The starting design is a 79-residue minibinder with helical segments and a loop rich in aspartate. Modelling finds no settled position for it on its target, an mRNA interferase from Paenibacillaceae.

Target sequence: MAQIIDWLQTERTIQRGELYLCDLPAERGSVQSKYRPVIILQNNTGNRHSPTTLIAPLTRQNKPLPTHVHLREGIAGLLYDSHVLCEQIRTIDKSCLAKYIGKIDFDTEEFRNIEKSILISLGFK

Starting binder sequence: DIKELIQKIANLLKELLPNDEEKARELMDQFYSLVYAFWDIEDDDDDDDDDDDEEEYKEAKKAFKKLFKKVKKALKAAQ

All structures and binding effects here are computed estimates that only experiments could confirm. Each mutant is made from, and compared with, the best design so far, called the reference.

## Mutant 1: Q7K

Q: Binder Q7 lies in the first helix, with no contacts that can be reliably assigned. Does Q7K reduce the predicted affinity?

A: No, it leaves it about as it is. The lysine finds no lasting partner on the target, and the starting design remains the reference.

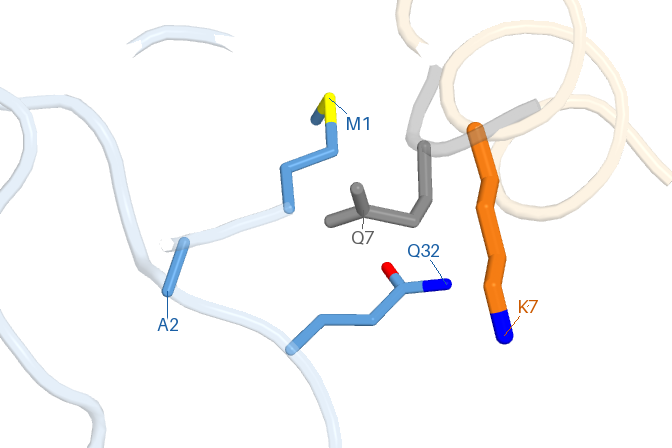
Q7K, with the old side chain in gray, the new one in orange, and target M1, A2 and Q32 in blue. Here and below, any dashes link polar atoms that lie close in one sampled model; the description keeps to bonds found in a majority of the models.

## Mutant 2: D45N

Q: What is the expected effect of D45N, which removes a negative charge from the loop of this still unplaced binder?

A: Essentially none is expected. The binder's position remains uncertain, and the replacement is dropped.

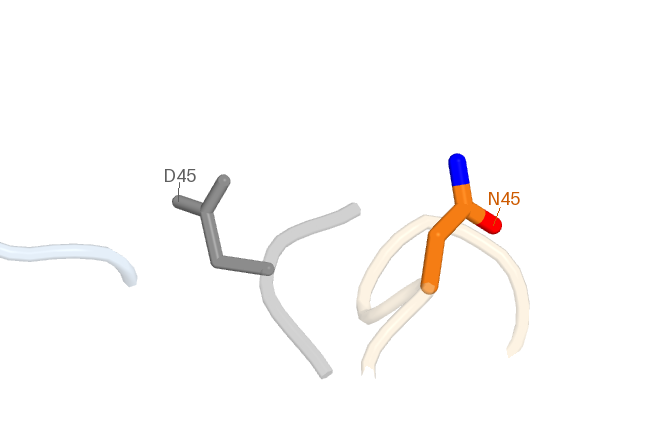
D45N, with the old binder laid onto the new pose and no target residue near enough to draw.

## Mutant 3: L17Y

Q: L17Y puts an aromatic ring in the first helix, where the leucine has no established partner. Gain, loss or wash?

A: A predicted wash. There is still no dependable pose to interpret, so L17 stays.

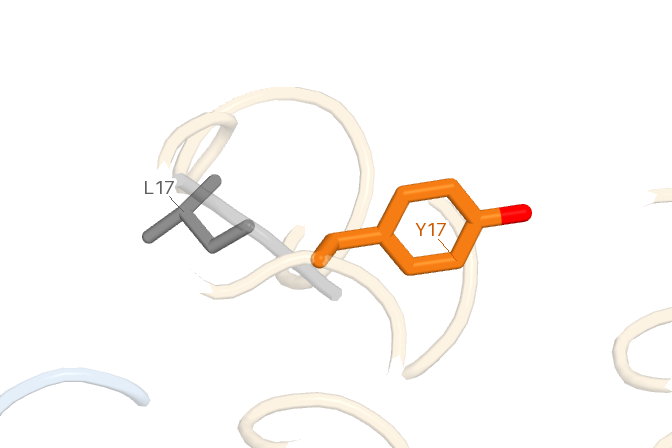
L17Y, with the old binder overlaid on the new pose and no target residue within drawing range.

## Mutant 4: D40A

Q: Binder D40, in the second helix, likewise has no defined contacts. Does D40A weaken modelled binding?

A: No, it greatly strengthens it in the model. A40 rests against target Y80, and its backbone hydrogen-bonds to target R60. A small nonpolar side chain probably fits beside the tyrosine ring where a carboxylate would be costly to shield from water. This mutant becomes the reference.

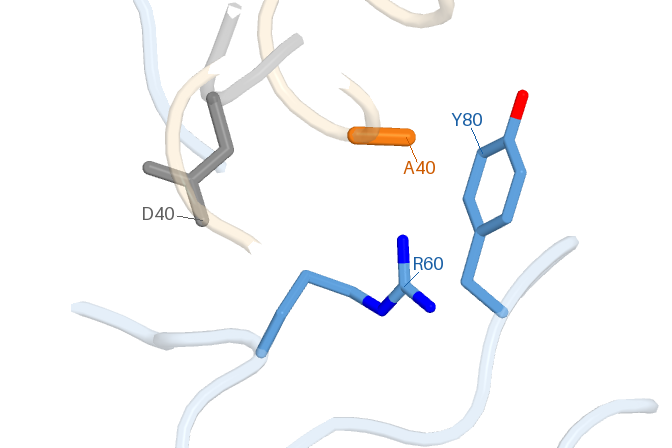
D40A beside target R60 and Y80, with the old binder laid onto the new pose.

## Mutant 5: Y32F

Q: In the second helix, binder Y32 lies against target L21, A98 and K99. What should we expect from Y32F?

A: It is expected to enhance binding. F32 keeps those neighbours and adds target Y35. Only a hydroxyl is removed, which suggests that this largely nonpolar patch prefers a plain ring. Y32F joins D40A in the reference.

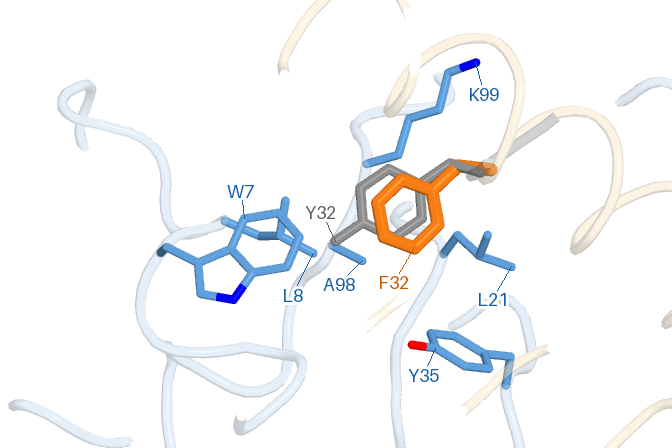
Y32F among target W7, L8, L21, Y35, A98 and K99.

## Mutant 6: D48E

Q: A quick check on D48E, which lengthens a loop residue that has no consistent target contact: gain, loss or wash?

A: A wash, by prediction. E48 keeps the charge and is equally unengaged. Binder L17 now meets target I5 without apparent benefit, and the reference stands.

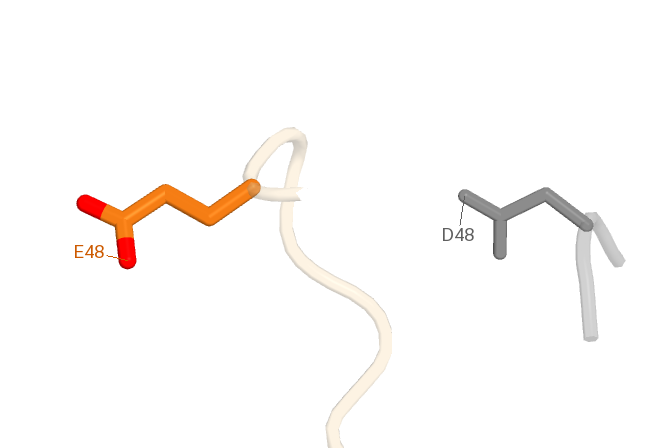
D48E, with the old binder superposed on the new pose and no target residue close enough to show.

## Mutant 7: M28K+V35A+A40G

Q: Along the second helix, binder M28 contacts target W7, V35 contacts target L21 and Y35, and A40 engages target R60 and Y80. Does M28K+V35A+A40G reduce the predicted affinity?

A: Yes, it reduces it. K28 still meets target W7, but A35 loses target L21, and G40 loses target Y80 while keeping its backbone hydrogen bond. Binder F31, Y36 and W39 gain contacts with target Y35, I101 and Y80, respectively. A charge beside tryptophan or a helix-loosening glycine could be responsible, but the replacements cannot be judged separately here. The mutant is set aside.

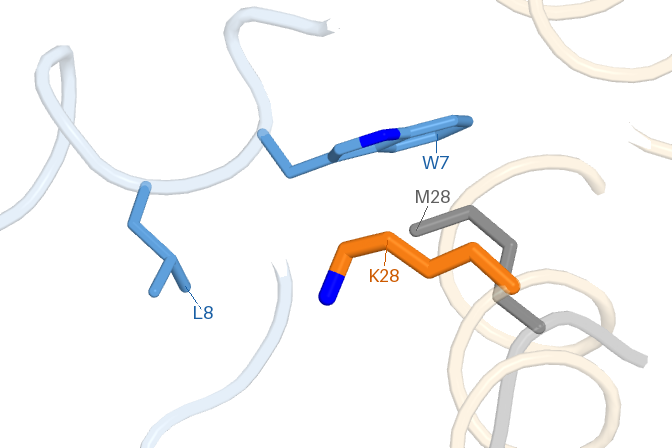
M28K next to target W7 and L8.

## Mutant 8: Q7N+N11T+D44N

Q: Binder Q7 and N11, in the first helix, have no regular partners, while loop residue D44 grazes target R60. What is the expected effect of Q7N+N11T+D44N?

A: Binding should stay much the same. N7 brushes target S33, T11 remains unengaged, and N44 sits more closely against target R60. These small polar exchanges seem to add little together, and none is kept.

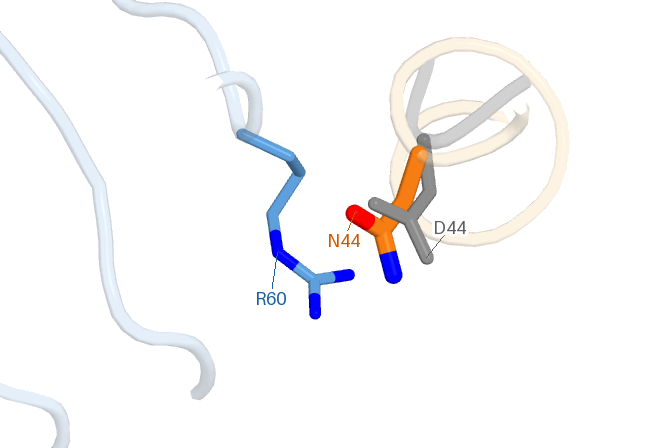
D44N beside target R60.

## Mutant 9: D44G

Q: D44G removes the loop side chain at that glancing contact with target R60. Is it a gain, a loss or a wash?

A: The computed result is a wash. G44 still just reaches the arginine, suggesting that the aspartate's charge contributes little. The reference is unchanged.

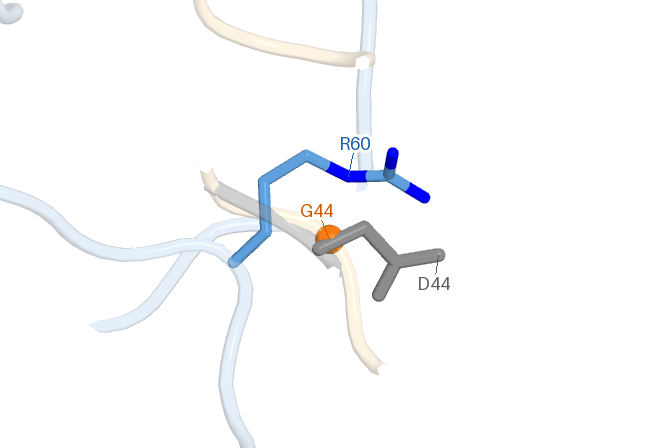
D44G with target R60.

## Mutant 10: A37M

Q: Binder A37, in the second helix, only skims target Y80. Does A37M lower the modelled affinity?

A: No, it stays about level. The longer methionine also only skims the ring, so its extra nonpolar surface probably goes unused. Binder R25 picks up a contact with target Q9, but the mutant is not retained.

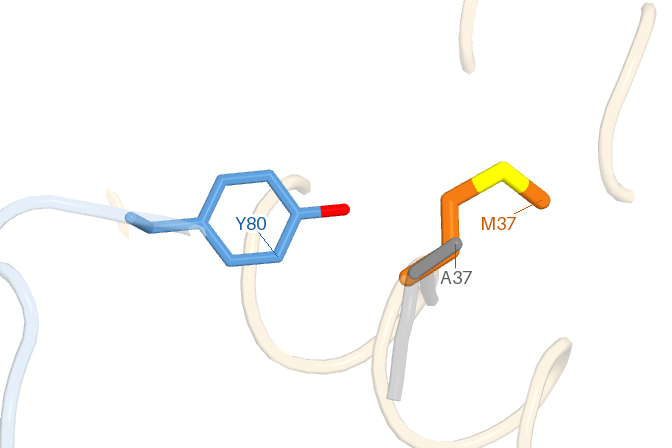
A37M near target Y80.

## Mutant 11: K3E

Q: Early in the first helix, binder K3 lightly touches target Q32. How is the charge reversal K3E expected to affect binding?

A: It is expected to make little difference. E3 brushes target Q32 and K34, and binder D43 gains a backbone hydrogen bond to target Q61. The glutamate may be too loosely engaged to profit from the nearby lysine. The reference keeps K3.

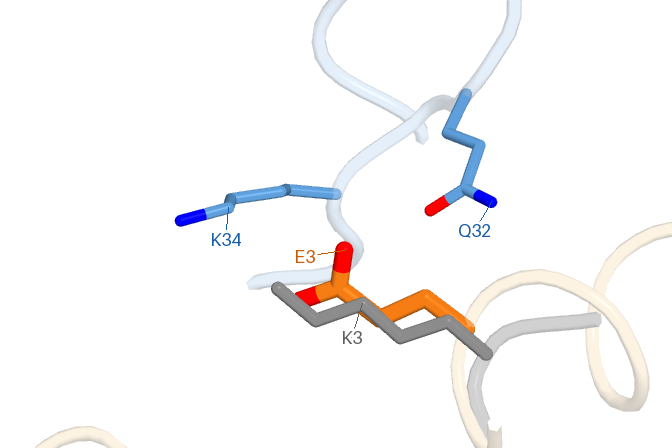
K3E with target Q32 and K34.

## Mutant 12: Q7K

Q: Q7K returns, this time in a reference carrying Y32F+D40A, where Q7 has no persistent contact. Gain, loss or wash?

A: The prediction is a wash. K7 makes only marginal contact with target Q32, probably too little to matter, and is not adopted.

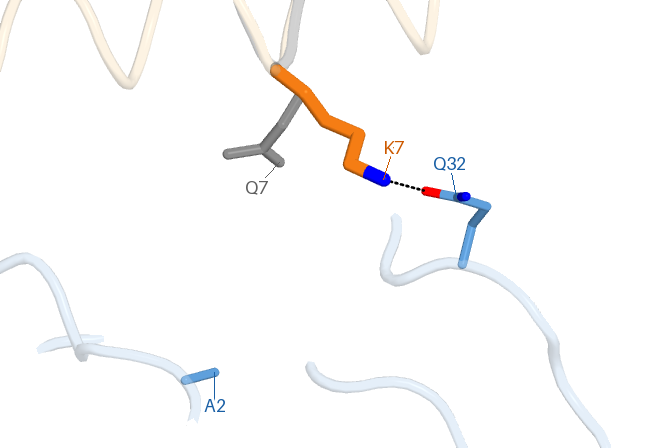
Q7K near target A2 and Q32.

## Mutant 13: W39I

Q: Binder W39, in the second helix, lies across target R36, P37, T59 and R60. Does W39I reduce the predicted affinity?

A: Yes, and by a large margin. I39 gives up all those partners and meets target Y35 instead, while binder Y36 gains target I101. A short branched side chain apparently cannot span the surface covered by the broad indole ring, which is well suited to lying against proline and arginine. W39 stays.

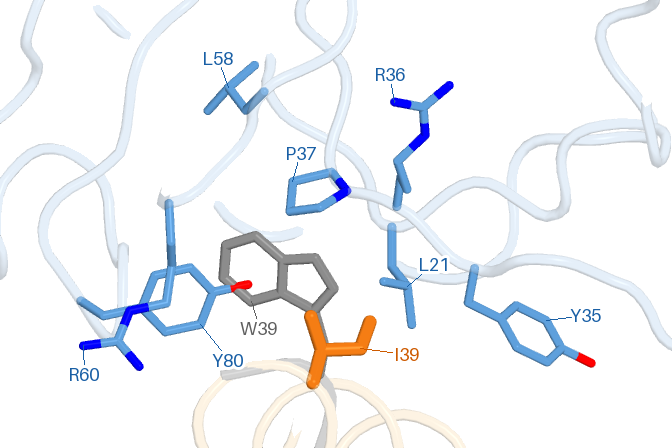
W39I among target L21, Y35, R36, P37, L58, R60 and Y80.

## Mutant 14: L13R

Q: Binder L13 leans from the first helix onto target W7. What is L13R expected to do?

A: It is expected to diminish binding. R13 still reaches the tryptophan, so the contacts alone do not explain the loss. Perhaps the charge is poorly accommodated in a spot that suits leucine. The reference keeps L13.

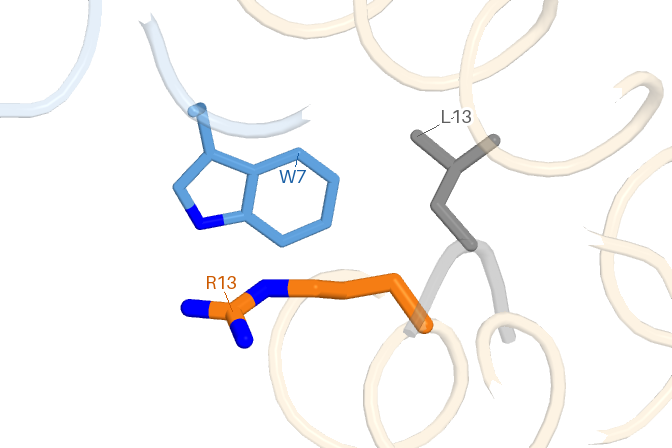
L13R beside target W7.

## Mutant 15: K3E+V35A+D44G

Q: Binder K3 grazes target Q32, V35 sits against target L21 and Y35, and D44 grazes target R60. Is K3E+V35A+D44G a gain, a loss or a wash?

A: A predicted gain. E3 settles against target Q32, A35 keeps only target Y35, and G44 brushes target R60 and Q61. Binder F31 also meets target Y35, perhaps because alanine leaves room. Yet K3E and D44G are each neutral alone, and V35A appears in an earlier losing combination, so no single replacement earns the credit. All three enter the reference.

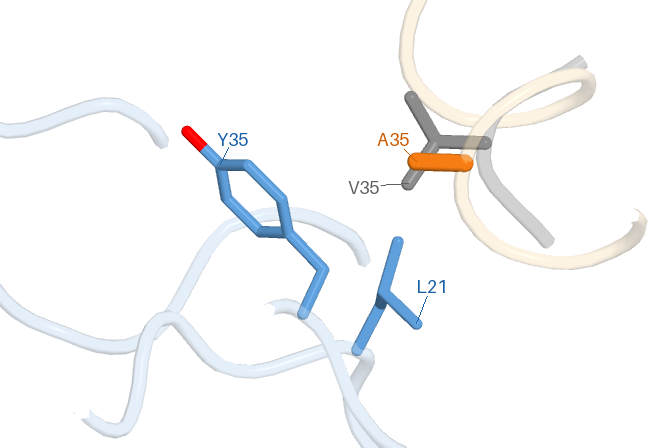
V35A with target L21 and Y35.

## Mutant 16: D45G

Q: In the binder's loop, D45 now rests against target Q61. Does D45G reduce the computed affinity?

A: No, it leaves it roughly unchanged. G45 has no stable target contact, while binder E3 and E42 form salt bridges with target K34. These changes may offset one another, or each may matter little. The replacement is not carried forward.

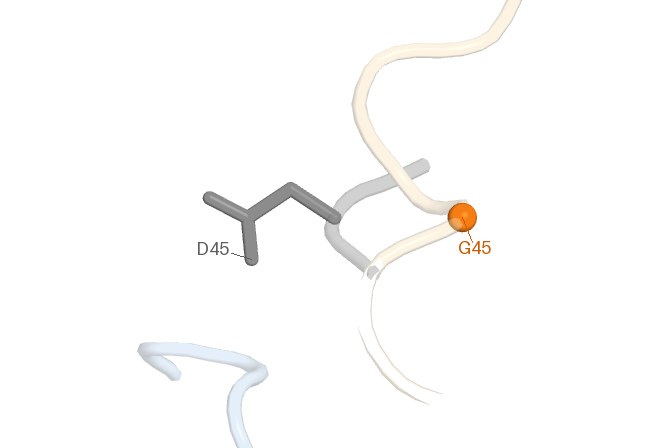
D45G, with the old binder laid onto the new pose and no target residue near enough to appear.

## What this target wants

The best design overall is mutant 15, which carries K3E+Y32F+V35A+D40A+D44G. It has a confidently modelled interface and is predicted to bind far better than the starting design.

Final binder sequence: DIEELIQKIANLLKELLPNDEEKARELMDQFFSLAYAFWAIEDGDDDDDDDDDEEEYKEAKKAFKKLFKKVKKALKAAQ

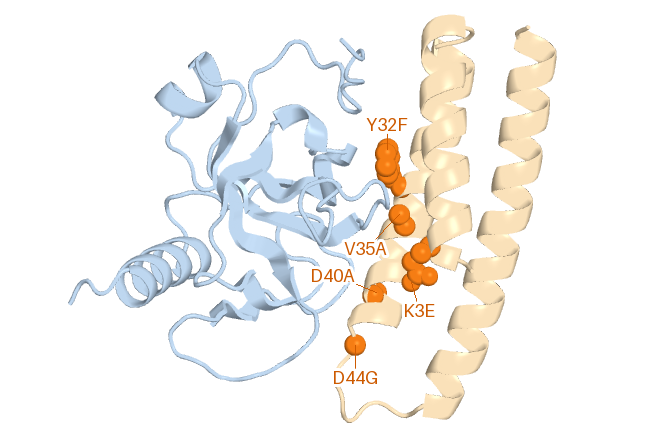
The whole final complex, with the target in pale blue, the binder in pale orange, and side chains that differ from the start as orange spheres.

The predictions favor an interface carried mainly by aromatic residues on the binder's second helix. F32, preferred over tyrosine, covers target W7, L21, Y35, A98 and K99. W39 spans target R36, P37, T59 and R60. Between them, Y36 contacts target L21, P37, L79, Y80 and I101 and hydrogen-bonds to the backbone of L79, though no mutant tests its importance.

Small side chains accompany these rings. Alanine in place of aspartate at binder position 40, beside target Y80, gives the largest predicted improvement. Alanine at position 35 is favored only in the company of E3 and G44, as far as these mutants show.

Binder A10, L13, K14 and M28 gather around target W7. Polar links complete the modelled interface: binder Q7, R25 and D43 hydrogen-bond to target S33, Q9 and T59, respectively, and binder D29 forms a salt bridge with target K99.

The predictions argue against aspartate at binder position 40, isoleucine at 39 and arginine at 13. Lysine at 28 and glycine at 40 are suspect, but are tested only in combination. Single replacements in the acidic loop change little, so the computed results favor attending first to the aromatic face and its small nonpolar neighbours.